# Nanobody interface with a ParB/Sulfiredoxin domain-containing protein

The target was a ParB/Sulfiredoxin domain-containing protein from Hyphomicrobiales.

Target sequence: MPYCLLPPTDLIPTEEVDARHVLELEDQIARAEYWKVPITAHKDALFIMDGHHRLAVAKRLQLKALPVVLLDYESVRVEAWRLGETITPEAIFAMARSGRKFPAKTTRHFFAAPLPECAIPLNDLRRATPP

Starting nanobody: EVQLVESGGGVVQPGGSLRLSCAASGFTSDFLLMYWYRQAAGIERELIASIARDGTTLYVDSVKGRFTISRDNSENTMYLQMNSLRAEDTGLYYCARLPLGVSPSSSKSFYWGQGTLVTVSS

This is the structural model for those sequences.
């Protein structure tokens, strides 16, 4: 499925972010002046599957839109990152509804196909009016 | 014409402090993000600190707790307070700025200063 453009405020983060990783990504994205990797989110609930740190960067850059691939758990498998923990899609839905967040690196999503690359100029995303 | 001018570099002993300034002039809008980078001899520039318009700051681990980025809204100046300096902090320090407004399509939207030298000598 190709990506669509959504406002960052439509996406629901379910994990905390690591400040060092946010800064590293912000440096990469700001200096490149292009957004290259779409965020993945659940097609209905709009919680993030992969891209929590990129969402934090998008908010700091004040982007009006960002590229998102919308998926479901028929095509995506999820596990816990940490040994001995169990993560299910149901737990992630519950976290998203609660407004709380797992610690960073709690959920690990596996996608059936490589995500599309995009090369969207940041200024286009700062101007965008998403549907 | 837009300019970023760093100042406040110098020679200091390990454990000492310095305060760097970055004065911005000629910009038609406020900043969206401002940064400090440093460059040791023979190494690529590394981002060390960031400050957003809302005051939110981020630091790399090697400087967190020792360096503080801040701004003076009334004078369009950003600062880097550097405490507990170490020999590995020696290098050229650059400020950088991403302006708030939408950049011209093909021109730079990421602006640099010329740098100020910090030497931490044992």
């Amino acid at each position: 499925m190709p990506y669509c453009l959504l406002p960052p405020t439509d996406l629901i983060p379910t994990e905390e972010v690591d400040a060092r990783h946010v800064l590293e990504l912000e440096d990469q994205i700001a200096r490149a002046e292009y957004w290259k990797v779409p965020i993945t989110a659940h097609k209905d609930a709009l919680f993030i599957m992969d891209g929590h740190h990129r969402l934090a960067v998008a908010k700091r850059l004040q982007l009006k839109a960002l590229p998102v691939v919308l998926l479901d758990y028929e095509s995506v498998r999820v596990e816990a990152w940490r040994l001995g923990e169990t993560i299910t899609p149901e737990a992630i839905f519950a976290m998203a509804r609660s407004g709380r967040k797992f610690p960073a690196k709690t959920t690990r999503h596996f996608f059936a196909a490589p995500l599309p690359e995009c090369a969207i100029p940041l200024n286009d995303l700062r101007r965008a009016t998403p549907p | 014409e837009v300019q970023l001018v760093e100042s406040g570099g110098g020679v200091v002993q390990p454990g000492g402090s310095l305060r760097l300034s970055c004065a911005a002039s000629g910009f038609t809008s406020d900043f969206l993000l401002m940064y400090w980078y440093r460059q040791a001899a023979g190494i690529e520039r590394e981002l060390i600190a960031s400050i957003a318009r809302d005051g939110t700051t981020l630091y790399v681990d090697s400087v967190k707790g020792r360096f503080t980025i801040s701004r003076d809204n009334s004078e369009n100046t950003m600062y880097l307070q550097m405490n507990s300096l170490r020999a590995e902090d020696t290098g050229l320090y650059y400020c950088a700025r991403l302006p708030l407004g939408v950049s011209p399509s093909s021109s730079k939207s990421f602006y640099w200063g010329q740098g100020t030298l910090v030497t931490v000598s044992s």

All structures and outcomes were computed rather than measured, with each effect judged by comparing predicted interfaces.

## Polar contacts with target Glu33 and Arg60

The first trial made the substitution S109N in the binder's CDR3 (numbered sequentially, not by an antibody scheme), where Ser109 hydrogen-bonded to target Glu33. Affinity is expected to stay about the same, so the starting design remained the baseline. Asn109 kept the hydrogen bond and also lay against Glu33, suggesting that either small polar side chain could serve this carboxylate.

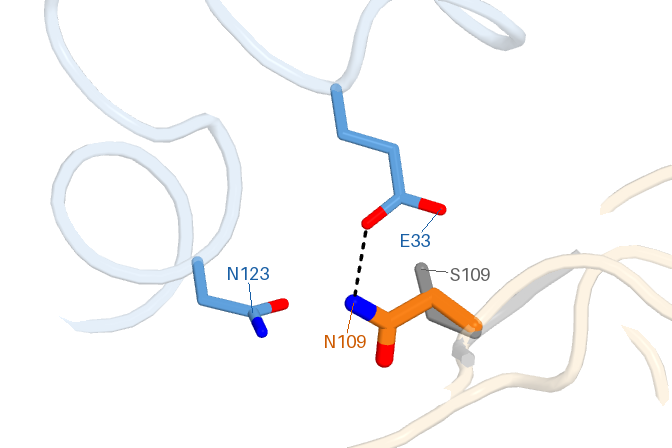
S109N beside target Glu33 and Asn123, with the old side chain in gray, the new one in orange and target residues in blue. Dashes in these pictures mark polar contacts in a single prediction; a bond that most other predictions lack is treated as absent in the text.

Next came T56S in CDR2, where Thr56 only grazed target Arg60. This is expected to neither help nor hurt, and it was not kept. Ser56 formed side-chain and backbone hydrogen bonds with Arg60, but binder Tyr37 and Pro99 lost contacts elsewhere, which may have offset the gain.

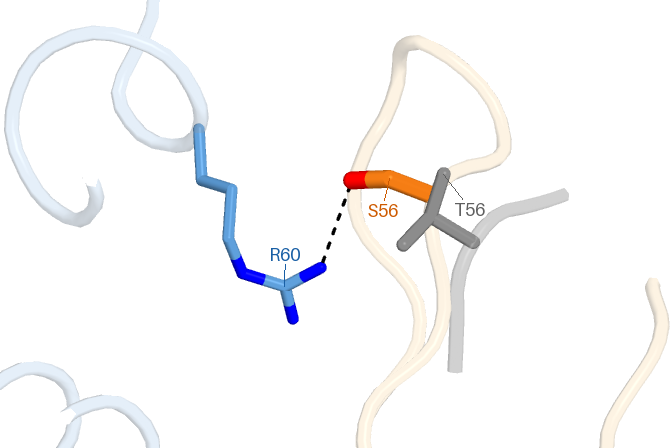
T56S beside target Arg60.

The substitution S50W replaced a CDR2 serine that hydrogen-bonded to target Arg60. It is expected to reduce affinity sharply and was dropped. The variant could not be placed reliably on the target, so its contacts were unknown. The bulky indole probably did not fit where a small hydroxyl had met the arginine.

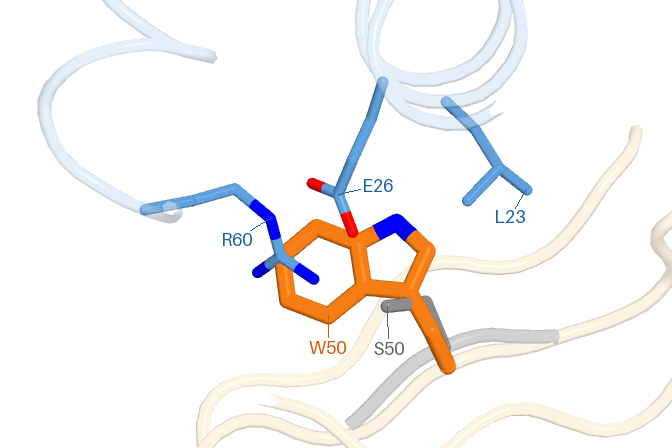
S50W laid onto the earlier design's pose, with target Leu23, Glu26 and Arg60.

A52E and L58W were tried together in CDR2. Ala52 had no consistent partner, while Leu58 rested against target Leu23 and Arg60. The pair is expected to hurt badly, and the baseline stood. No dependable binding mode emerged. Crowding by the tryptophan or a poorly accommodated glutamate charge could have been responsible, but the trial did not separate them.

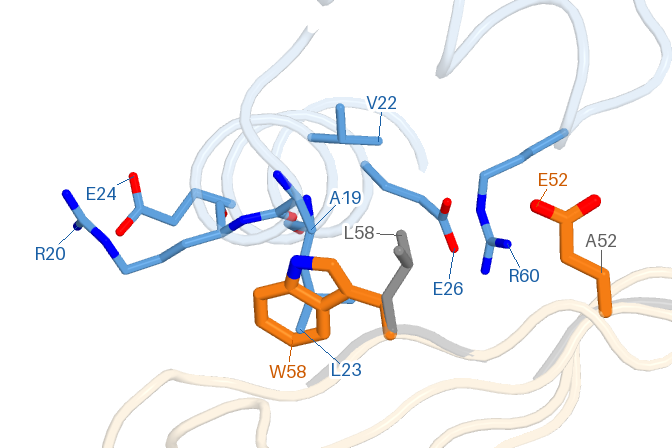
A52E and L58W laid onto the earlier design's pose, with target residues including Arg20, Leu23, Glu26 and Arg60.

## CDR1 at target Arg60 and Leu61

Another trial combined L33N in CDR1 with V102D in CDR3. Leu33 lay against target Arg60 and Leu61, and Val102 against target Asn123 and Arg127. Together they are expected to reduce affinity greatly, so neither was retained. The predicted complex was too uncertain to show new contacts. Both substitutions made a nonpolar contact residue polar, and either might have undermined the interface.

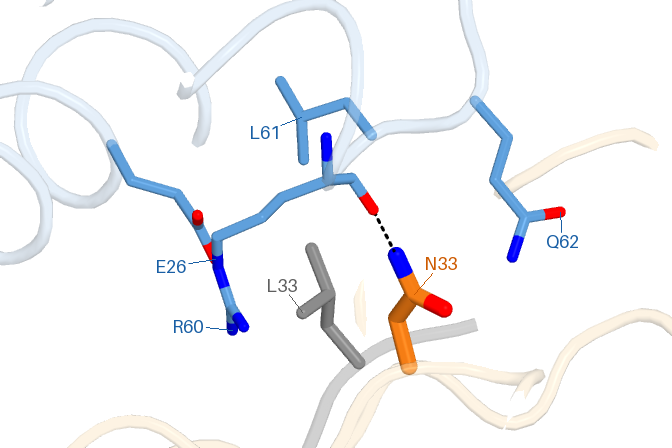
L33N with target Glu26, Arg60, Leu61 and Gln62.

L33E alone then replaced the same leucine beside target Arg60 and Leu61. This substitution is expected to hurt severely and was discarded. Again, the binder had no reliable placement. Although glutamate can pair with arginine, this position seemed to need a hydrocarbon surface, a reading that also fitted the asparagine variant. Repulsion from nearby target Glu26 may have added to the cost.

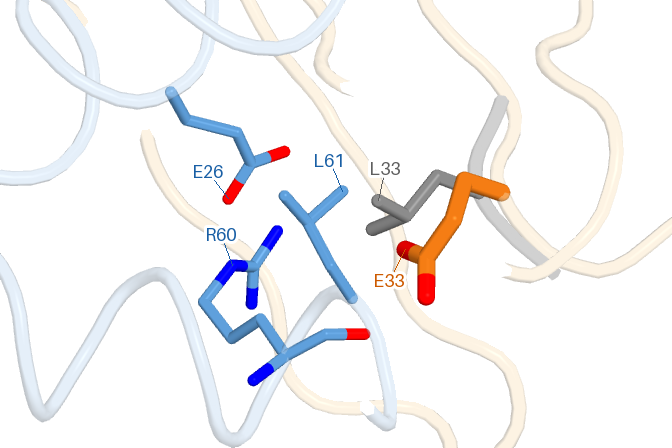
L33E laid onto the earlier design's pose, with target Glu26, Arg60 and Leu61.

## CDR3 along the target helix from Leu122 to Arg127

L98F and G101S were introduced together. Leu98 made only slight contact with target Leu61, and Gly101 had a backbone hydrogen bond with target Arg126. The combination is expected to enhance affinity, and it became the baseline. Phe98 settled against target Ala30, Leu61, Leu122 and Arg126, whereas Ser101 lost the hydrogen bond and merely brushed Arg126. The larger ring plausibly filled a mostly nonpolar space that leucine had hardly reached, although neither substitution was tested alone.

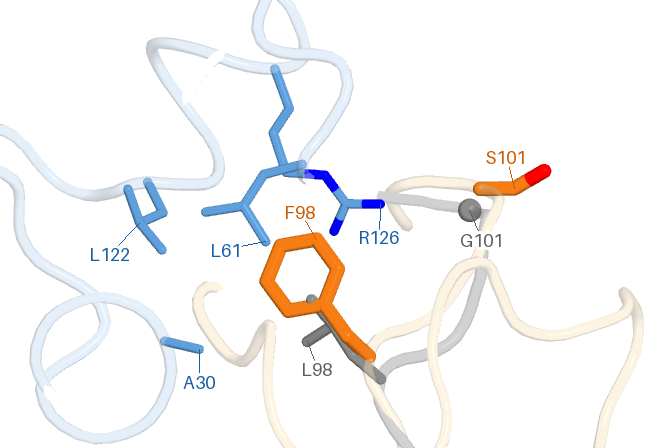
L98F and G101S with target Ala30, Leu61, Leu122 and Arg126.

On that baseline, S103E replaced a serine that had a backbone hydrogen bond with target Arg127. The change is expected to help and was carried forward. Glu103 had no persistent contact with the target. Elsewhere, binder Phe110 gained a backbone hydrogen bond with target Glu33, and binder Phe98 lost its contact with target Ala30. These contacts did not clearly explain the result, though longer-range attraction to target Arg126 and Arg127 was a possibility.

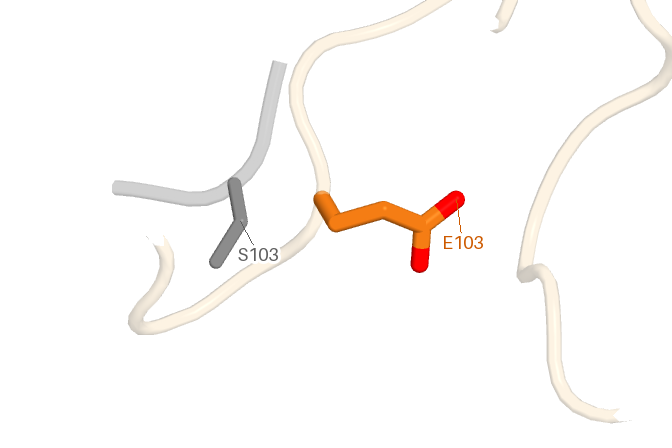
S103E, with no target residue near enough to be drawn.

The next trial paired V102D with S106P. Val102 now sat against target Asn123, Arg126 and Arg127, while Ser106 skimmed Asn123 and Arg127. These substitutions are expected to reduce affinity steeply, and the baseline was unchanged. Asp102 kept only the Asn123 contact, and Pro106 had no regular partner. Binder Ser107 also lost its backbone hydrogen bond with Asn123, and binder Ser109 let go of Arg126. Lost nonpolar packing and a loop constrained by proline could both have contributed.

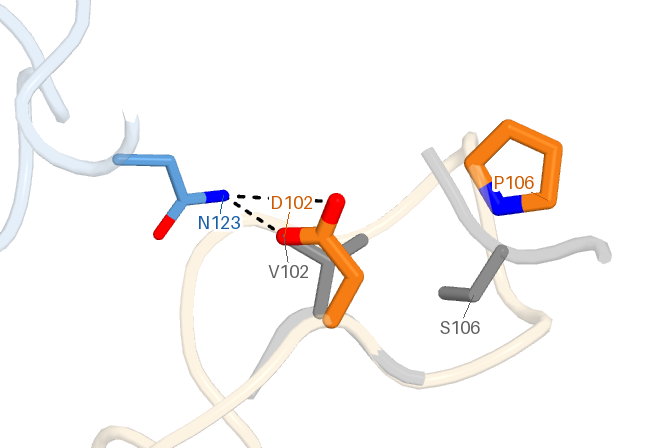
V102D and S106P near target Asn123, with the old binder laid onto the new pose.

E103D shortened the acidic side chain at binder position 103, which lacked a lasting target contact. No real change in affinity is expected, so Glu103 stayed. Asp103 lightly touched target Arg127, while binder Ser109 lost its hydrogen bond to target Arg126. The similar outcomes for the two acids suggested that charge mattered more here than reach.

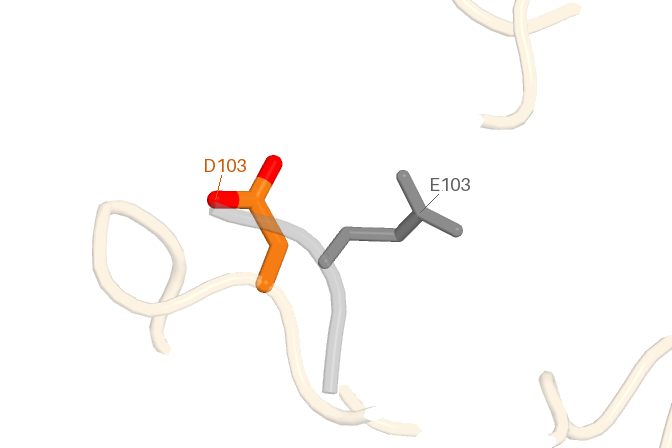
E103D, with no target residue close enough to appear.

## CDR3 between target Glu33 and Asn123

S109L altered a serine that by now had a backbone hydrogen bond with target Glu33, hydrogen-bonded to target Asn123 and Arg126, and leaned on Arg126. Leucine here is expected to hurt, and it was not adopted. Leu109 kept the backbone bond and contacted target Glu33, Leu122 and Asn123, but it could not replace the hydroxyl's hydrogen bonds. Binder Ser107 and Lys108 also lost their backbone bonds with Asn123. The added packing apparently did not repay the damage to this polar network.

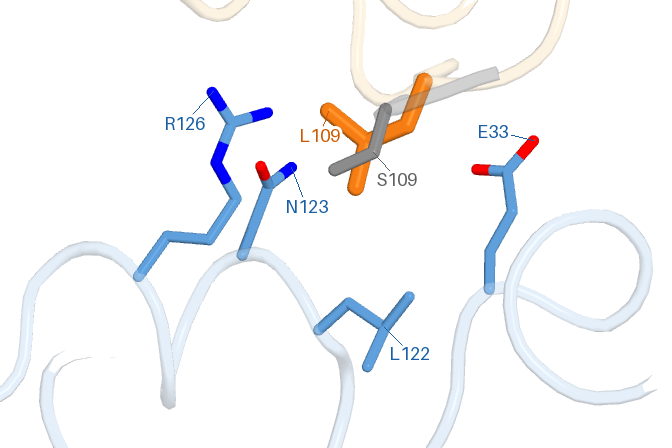
S109L among target Glu33, Leu122, Asn123 and Arg126.

S106P was then made alone, at the serine that skimmed target Asn123 and Arg127. It is expected to reduce affinity and was set aside. Pro106 did not consistently reach the target, binder Lys108 lost its backbone bond with Asn123, and binder Ser109 lost its hold on Arg126. Proline's restricted backbone may have shifted these neighbors. The penalty was smaller than with V102D included, implying that the aspartate had carried a cost of its own.

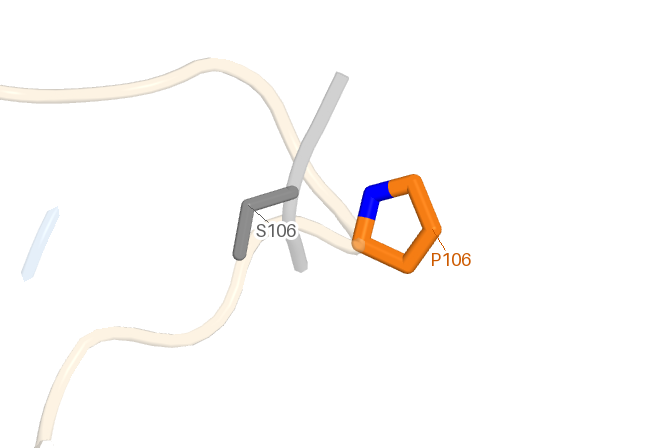
S106P, with the old binder laid onto the new pose and no target residue within drawing range.

S109H replaced the serine linking target Glu33, Asn123 and Arg126. Histidine is expected to hurt greatly, so Ser109 remained. His109 hydrogen-bonded to and lay against Glu33 and Asn123, but did not engage Arg126. Binder Val102 lost contact with Asn123 and Arg126, and the salt bridge from binder Asp61 to target Arg20 disappeared. Hydrogen bonding alone thus seemed insufficient. Leucine and histidine were probably too bulky, whereas the smaller asparagine had been tolerated, albeit in the starting design.

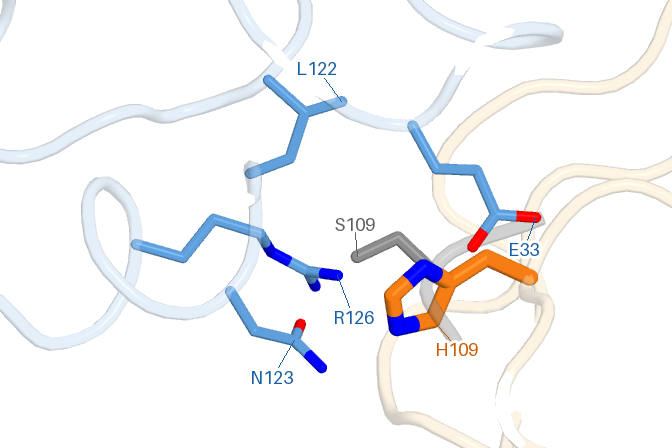
S109H among target Glu33, Leu122, Asn123 and Arg126.

## Loop contacts around target Arg127 and Gln62

V102D was next combined with E103D. Val102 rested on target Asn123, Arg126 and Arg127, and Glu103 had no fixed partner. This variant is expected to reduce affinity markedly and did not replace the baseline. Asp102 formed a salt bridge with Arg127 but gave up the other contacts, while Asp103 just reached Arg127. Because E103D alone had been neutral, V102D was the likely cause. An ion pair seemed a poor exchange for valine's broader nonpolar contact with the helix.

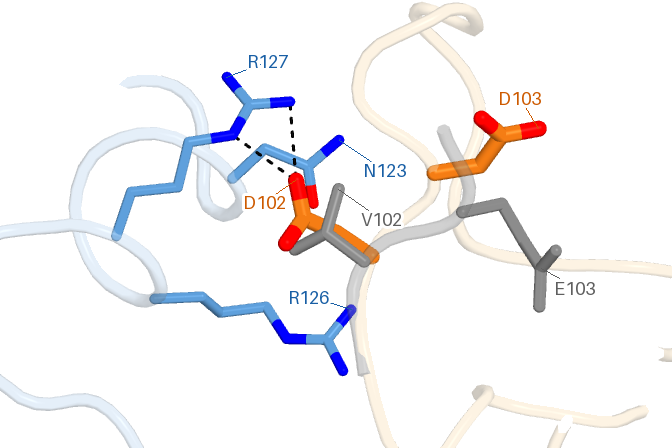
V102D and E103D with target Asn123, Arg126 and Arg127.

L32V in CDR1 was tried with V102L. Leu32 contacted target Leu61 and Gln62, and Val102 contacted target Asn123, Arg126 and Arg127. The two together are expected to hurt, and neither was kept. Both new residues retained the same partners, but binder Asp61 lost its salt bridge to target Arg20 and binder Ser109 disengaged from Arg126. Altered side-chain shapes may have changed how the binder sat, though the effect could not be assigned to either substitution.

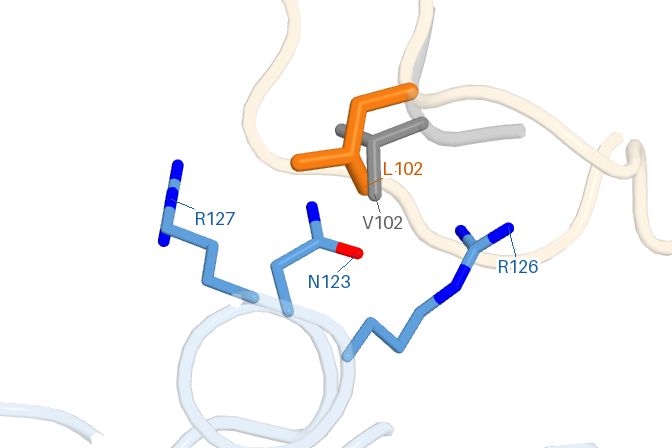
V102L with target Asn123, Arg126 and Arg127.

## The whole interface

The best design carried L98F, G101S and S103E. Together these are expected to enhance affinity greatly over the start, with moderate confidence in the predicted interface.

Final nanobody: EVQLVESGGGVVQPGGSLRLSCAASGFTSDFLLMYWYRQAAGIERELIASIARDGTTLYVDSVKGRFTISRDNSENTMYLQMNSLRAEDTGLYYCARFPLSVEPSSSKSFYWGQGTLVTVSS

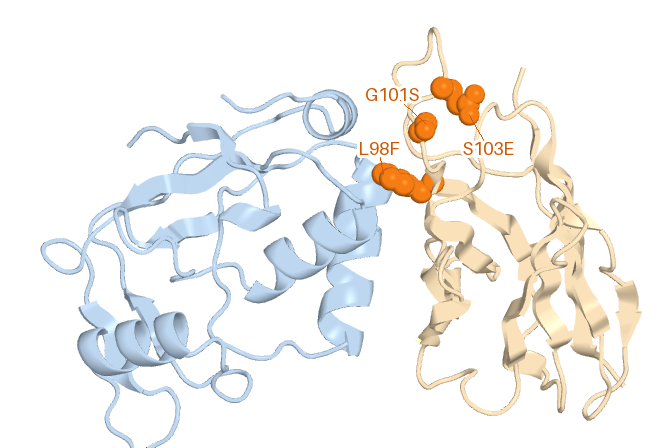
The final complex, with the target in pale blue, the binder in pale orange and the side chains changed by L98F, G101S and S103E as orange spheres.

The predictions favored a CDR3 fitted closely to the target helix spanning Leu122 to Arg127. On the binder, this meant an aromatic residue at 98 (tested only with Ser101), a compact hydrophobic valine at 102, an acid of either length at 103 and a small polar serine at 109. Backbone hydrogen bonds tied binder Pro99 and Leu100 to target Arg126, and binder Ser107 and Lys108 to target Asn123.

Around target Leu23 and Arg60 to Gln62, the favored binder kept leucines at 32, 33 and 58 and a small residue at 50, although 32 and 58 were changed only in pairs. Binder Tyr35, Tyr37, Leu47, Asp61, Phe110 and Trp112 covered the target from Arg20 to Glu33 and were never varied.

The predictions disfavored bulk at binder positions 50 and 109, acidic residues in place of Leu33 or Val102, and proline at 106. Despite the target's many arginines, added negative charge was favored only at 103, where it displaced no hydrophobic contact.